The target is a GNAT family acetyltransferase from Glaesserella parasuis. Its binding site is a surface of β-strands and adjoining loops that mixes hydrophobic, aromatic and charged side chains. The binder is a nanobody.

Target sequence: MADEQKPIFVYEDENGTVQGYAFCIYQIMQGIPALFDRKVLYIDDLCVDASQRGKKIGEKLYQYMVDFAKANACDSVTLHVWNDNQGAFRFYERLGLEPLKTLMEQKL

Starting nanobody sequence: QLQLVESGGGLVQPGGSLRLSCEASGFTSSIKFRGWYRQAPGKQRELVAFIGRGGMTVYADSVKGRFTISRDNAKNTVYLQMNSLRPEDTAIYYCAAIAREGDGIENYWGKGTPVTVSS

Predicted starting complex, target first:
């Protein structure tokens, strides 16, 4: 049984070889008033074996996580992408994710 | 070099218990999951349990409530406590470790330890 607040997902081939995985965290994003709180499945880490490129493992794993989130009454699925990782950004954009907010930083 | 050595398998009556151990040598911090698979004759290998970062666990539905995975990091050992065993649990049990190495995923397997649940 996965931790109810921190689900884990694995994608494996017919021999049990893990070819992708994700670590997730359930979050409550507070609304104002609290009646508007949202349950979110946050993807903390998602990895697909580079040697398995072209098998759409990332897409399949993501769709499973979306279906899981829906079954568990989540309102959305979220994650963070670093600005300099255009490949990941385009991947998630193709899957239907959109920018939600921007963290602004001034280095001192 | 990572090596996995299983122990604790054997013959047990239905309703009995066994505790499997898997000691790792050459352990590295790149390991994301450790756990157990099993393979019954004529069947595909299937996940039994994994333990990952923060102690988070995953169990197959068929073993939930009966099996418990745990680890002792000081001994580089992962355990599978199998209670209320059924004939359907008869299989070769394989220790596994899943590591991220660069942009790839490496799967490590032990040699397997047989478990037979029979009268």

Numbering is sequential along each chain rather than by an antibody scheme, and residues belong to the nanobody unless assigned to the target. At the start, CDR1 and CDR2 face target I8, V10 and F23, while CDR3 lies along target T17 to Y21 and C47 to A50. Each variant is made from the current lead and compared with it. All structures and binding effects described here are computed, and none has been measured experimentally.

## Variant 1: T57P

The CDR2 mutation T57P leaves predicted binding unchanged. T57 only grazes target M1, A2, D3 and I8, and proline holds no consistent contact. Those marginal contacts appear to contribute little, and the starting design remains the current lead.

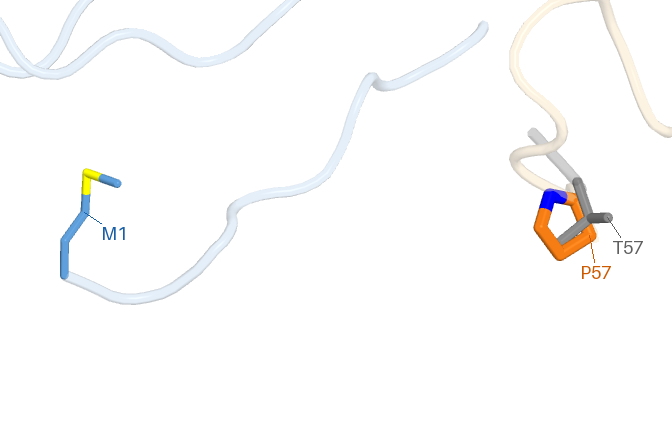
T57P is shown near target M1, with the old side chain in gray, the new one in orange and the target in blue. In every panel, a dashed line is a polar contact in that particular model; some don't hold up in repeat predictions, and the text doesn't count them.

## Variant 2: R100P

R100P, in CDR3, comes out about level in the prediction and is not kept. Arginine rests against target C47, whereas proline only brushes target Y21 and C47. F50 also loses contact with target V10, and I105 its backbone hydrogen bond to target D49, apparently at little cost.

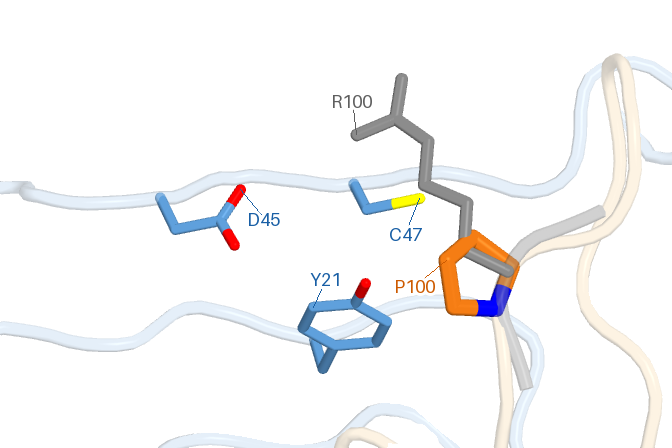
R100P is shown with target Y21, D45 and C47.

## Variant 3: M56N and I105Y

Together, M56N in CDR2 and I105Y in CDR3 are predicted to weaken binding greatly. In the current lead, M56 lies against target K6, I8 and F23. I105 nestles between target Q19 to Y21 and C47 to D49, with a backbone hydrogen bond to the last of these. The variant cannot be placed reliably on the target, so its contacts are unknown, and the pair does not show which mutation is responsible.

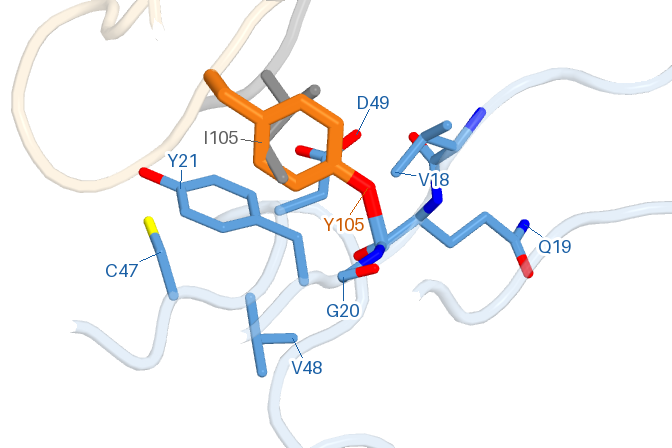
I105Y is shown among target V18 to Y21 and C47 to D49.

## Variant 4: I105Y

I105Y alone is expected to reduce affinity. Again, no dependable binding geometry emerges. A plausible inference is that the space between the two target segments accommodates a compact, branched isoleucine better than a longer aromatic side chain with a polar tip.

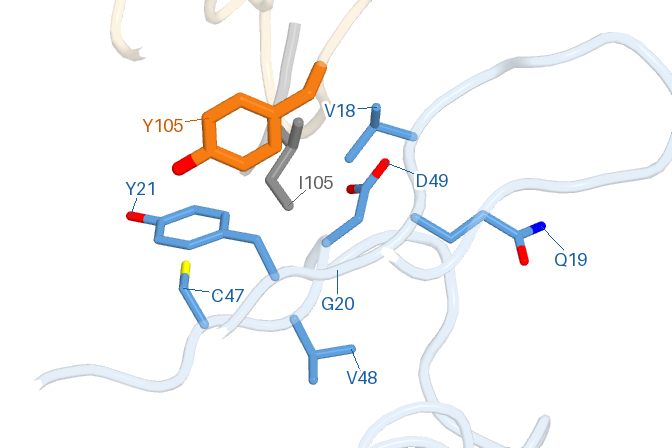
The single mutation I105Y is shown with target residues including Y21, C47 and D49.

## Variant 5: Y59H

With Y59H in CDR2, predicted binding is essentially unchanged. Tyrosine touches only M1, at the target's N-terminus, and histidine has no lasting contact, which suggests that this interaction is dispensable.

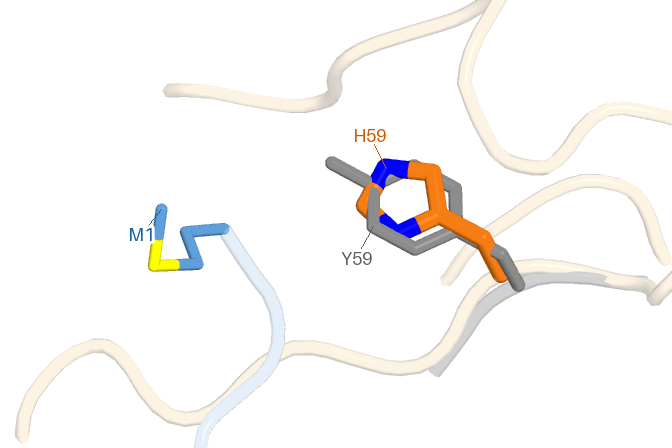
Y59H is shown beside target M1.

## Variant 6: Y59W

Y59W is also expected to leave affinity about the same. Tryptophan keeps the contact with target M1 and adds a hydrogen bond to its backbone. Elsewhere, D103 gains a salt bridge with target R53, while F33 and F50 lose contact with target V10. These changes may offset one another, or each may matter little.

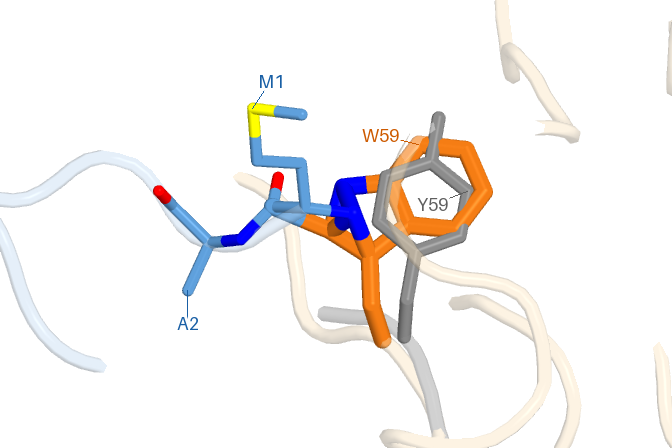
Y59W is shown with target M1 and A2.

## Variant 7: Y59N

Y59N makes no appreciable difference to predicted binding. The smaller asparagine gives up the contact with target M1, and F50 no longer meets target V10. Position 59 thus appears tolerant of both size and polarity, and none of its replacements is carried forward.

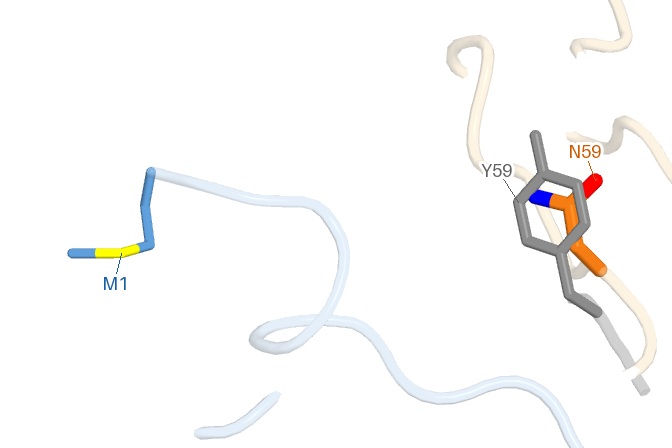
Y59N is shown near target M1.

## Variant 8: K32A and I105Y

Combining K32A in CDR1 with I105Y puts the variant far behind in the prediction. In the current lead, K32 and I105 both touch target Y21, but the variant's placement is too uncertain to assign contacts. The loss exceeds that from I105Y alone, so shortening K32 may remove useful support, at least when position 105 is already disturbed.

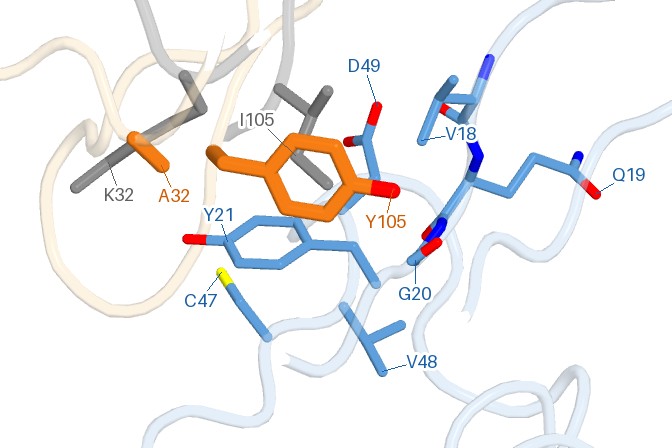
K32A and I105Y are shown with target V18 to Y21 and C47 to D49.

## Variant 9: F33L

The CDR1 mutation F33L is predicted to strengthen binding, and this variant becomes the current lead. Phenylalanine contacts target I8, V10, Y21 and F23, of which leucine retains I8 and F23. The contacts alone do not explain the gain, although a smaller hydrophobic side chain may fit this nonpolar patch with less strain.

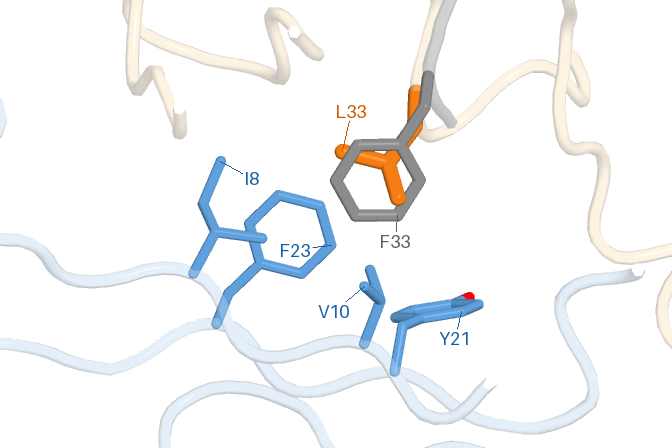
F33L is shown against target I8, V10, Y21 and F23.

## Variant 10: I98M

Predicted binding is reduced by I98M in CDR3. Methionine preserves isoleucine's contact with target V18 and also reaches target Y21. However, R53 loses a salt bridge with target D45, and V58 loses contact with target I8. The longer, more flexible side chain may shift the nanobody at the expense of CDR2.

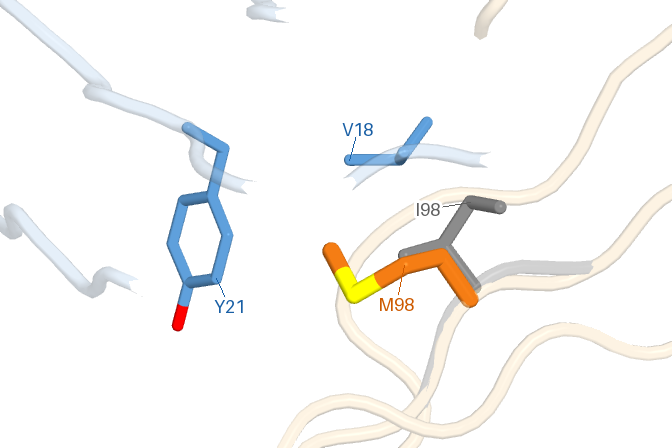
I98M is shown with target V18 and Y21.

## Variant 11: F50W

F50W, in CDR2, comes out behind in the prediction. Phenylalanine spans target V10 and V18, whereas tryptophan meets only the latter. The salt bridge from R53 to target D45 disappears, as do the contacts of M56 with target F23 and V58 with target I8. The larger ring probably fits poorly over the two valines and displaces its neighbours.

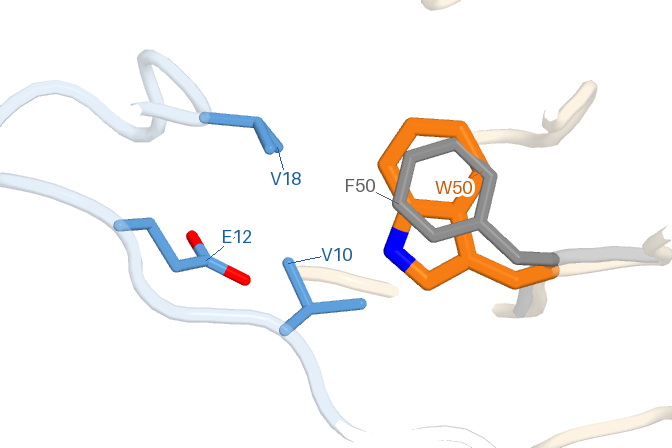
F50W is shown with target V10, E12 and V18.

## Variant 12: D103I and N107F

The CDR3 pair D103I and N107F is expected to reduce affinity sharply. In the current lead, D103 touches target A50 and forms a backbone-to-backbone hydrogen bond with it. N107 lies against target T17 and V18 and hydrogen-bonds to the latter's backbone. The variant yields no trustworthy arrangement on the target. A phenylalanine side chain cannot supply asparagine's hydrogen bond, which could explain the loss, but neither mutation is tested alone.

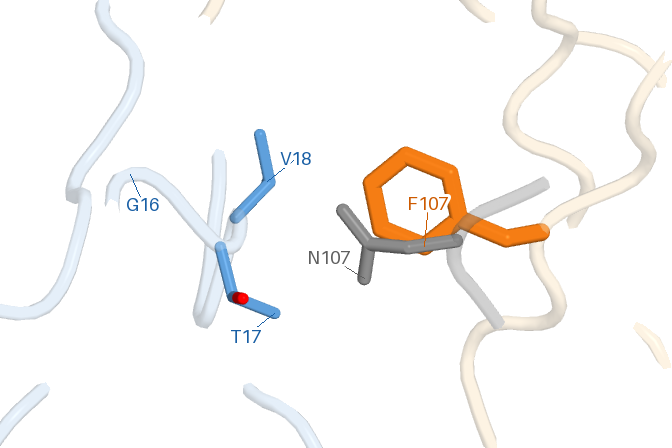
N107F is shown beside target G16, T17 and V18.

## Variant 13: K32D

K32D leaves predicted binding about where it was and is not adopted. Lysine contacts target Y21 and F23 in the current lead. Aspartate keeps the former contact and adds a hydrogen bond there, but brings its negative charge close to target D45. L33 and I98 gain contact with target Y21, while F50 loses target V10 and I105 loses its backbone hydrogen bond to target D49. Gains and penalties may roughly cancel.

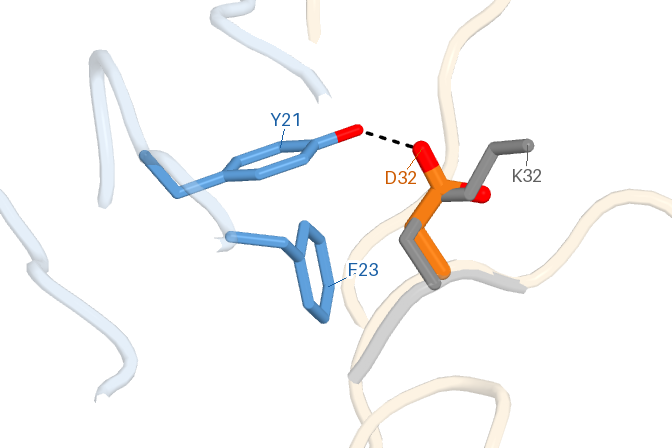
K32D is shown with target Y21 and F23.

## Variant 14: G52L and I105Q

With G52L in CDR2 and I105Q in CDR3, predicted binding is greatly reduced. G52 only skims target I8 and F23, while I105 fills the space by target Y21 and C47. The modelled complex is too uncertain to reveal new contacts. Leucine may crowd a spot suited to glycine, and polar glutamine may replace isoleucine poorly, but the effects cannot be separated.

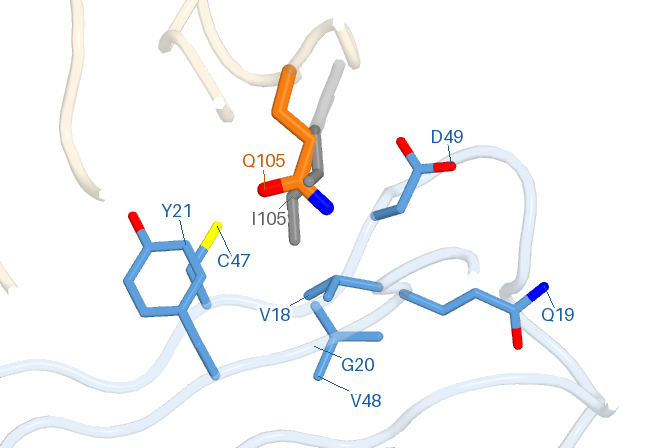
I105Q is overlaid on the current lead's pose, among target V18 to Y21 and C47 to D49.

## Variant 15: M56N and V58L

M56N and V58L, both in CDR2, are together expected to enhance affinity, and both enter the current lead. Asparagine keeps methionine's contacts with target K6 and I8, trades target F23 for D3, and hydrogen-bonds to the backbone of target K6. Leucine retains valine's contact with target I8 and extends to target V10.

R53 meanwhile loses its contact with target F23 and its salt bridges with target D44 and D45. The new hydrogen bond and wider hydrophobic coverage may outweigh those losses, though neither mutation can be credited alone. The result also shows that M56N, present in variant 3, can be accommodated in another setting.

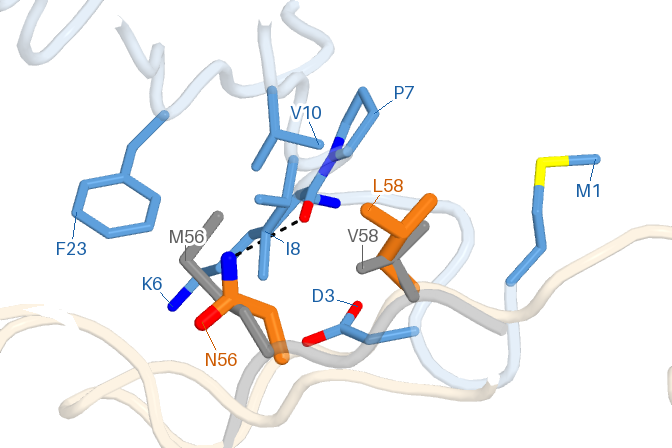
M56N and V58L are shown with target residues including D3, K6, I8, V10 and F23.

## Variant 16: R100V and D103I

R100V with D103I ranks alongside the current lead in the prediction, and neither is kept. Valine maintains arginine's contact with target C47 and adds target Y21. Isoleucine preserves aspartate's contact and backbone hydrogen bond with target A50, a bond that needs no particular side chain. Among other shifts, G54 gains a hydrogen bond to target K6 as N56 loses one. The tolerance of D103I here points to N107F as the likelier cause of the loss in variant 12, although the backgrounds differ.

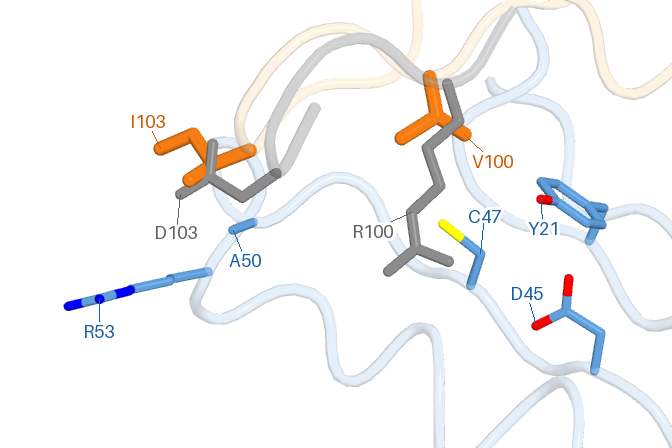
R100V and D103I are shown with target Y21, D45, C47, A50 and R53.

## Variant 17: R100L

R100L has little effect on expected affinity, so the current lead stands. Leucine contacts target C47, as arginine does. L33, G54 and N56 gain interactions with target Y21, K6 and F23, respectively, while framework Y37 no longer rests against target G16. Taken with the proline and valine variants, this suggests that position 100 does not need a positive charge.

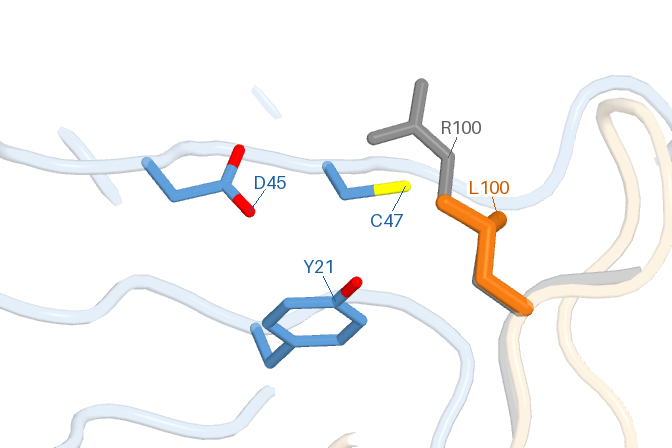
R100L is shown near target Y21, D45 and C47.

## Variant 18: N56Y

N56Y comes out ahead in the prediction and is carried forward. Tyrosine gives up asparagine's contact with target D3 and its hydrogen bond to target K6. It still touches target K6 and I8, and extends across target F23, C24, I25 and D44, hydrogen-bonding to that aspartate. The backbones of G54 and T57 gain hydrogen bonds to target K6, and L33 reaches target Y21, while Y37 loses its packing against target G16. Tyrosine plausibly suits this spot because its ring covers a hydrophobic patch while its hydroxyl meets the acidic rim.

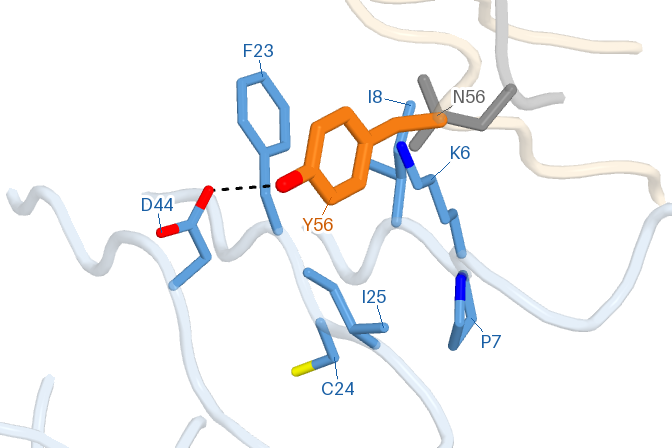
N56Y is shown with target K6, P7, I8, F23, C24, I25 and D44.

## Final design and target preferences

Variant 18 is the best design overall, differing from the start by F33L, M56Y and V58L. Its predicted binding is far better than that of the starting nanobody, and its interface is modelled with moderate confidence.

Final nanobody sequence: QLQLVESGGGLVQPGGSLRLSCEASGFTSSIKLRGWYRQAPGKQRELVAFIGRGGYTLYADSVKGRFTISRDNAKNTVYLQMNSLRPEDTAIYYCAAIAREGDGIENYWGKGTPVTVSS

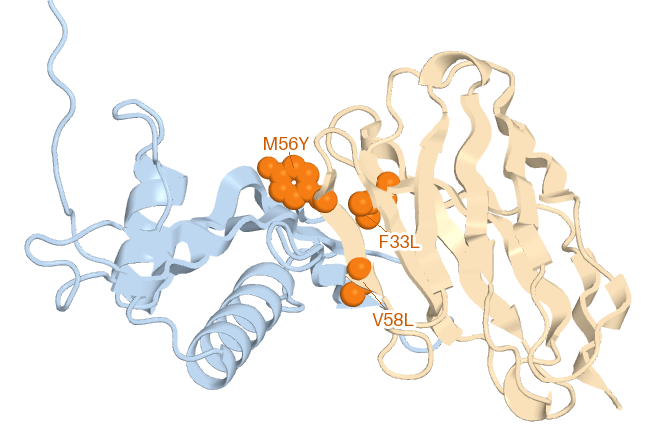
The final complex is shown with the target in pale blue, the nanobody in pale orange, and the side chains of L33, Y56 and L58 as orange spheres.

The predictions favor closely fitted hydrophobic coverage of target I8, V10, V18, Y21 and F23. Leucines at 33 and 58, phenylalanine at 50 and isoleucine at 98 provide it, along with a tyrosine at 56 that also bonds to target D44. Isoleucine is favored at 105, between target Y21 and C47. Hydrogen bonds surround this core, from Y37 to target E12, from N107 to the backbone of target V18, and from the nanobody backbone at 54, 57 and 103.

Positions 57, 59 and 100, and probably 103, accept the side chains tried without predicted benefit, as 32 accepts aspartate. The predictions argue against tryptophan at 50, methionine at 98 and tyrosine at 105, so extra length or bulk seems useful only where there is room for it. Alanine at 32, leucine at 52, glutamine at 105 and phenylalanine at 107 also warrant caution, although the evidence against them comes only from paired mutations.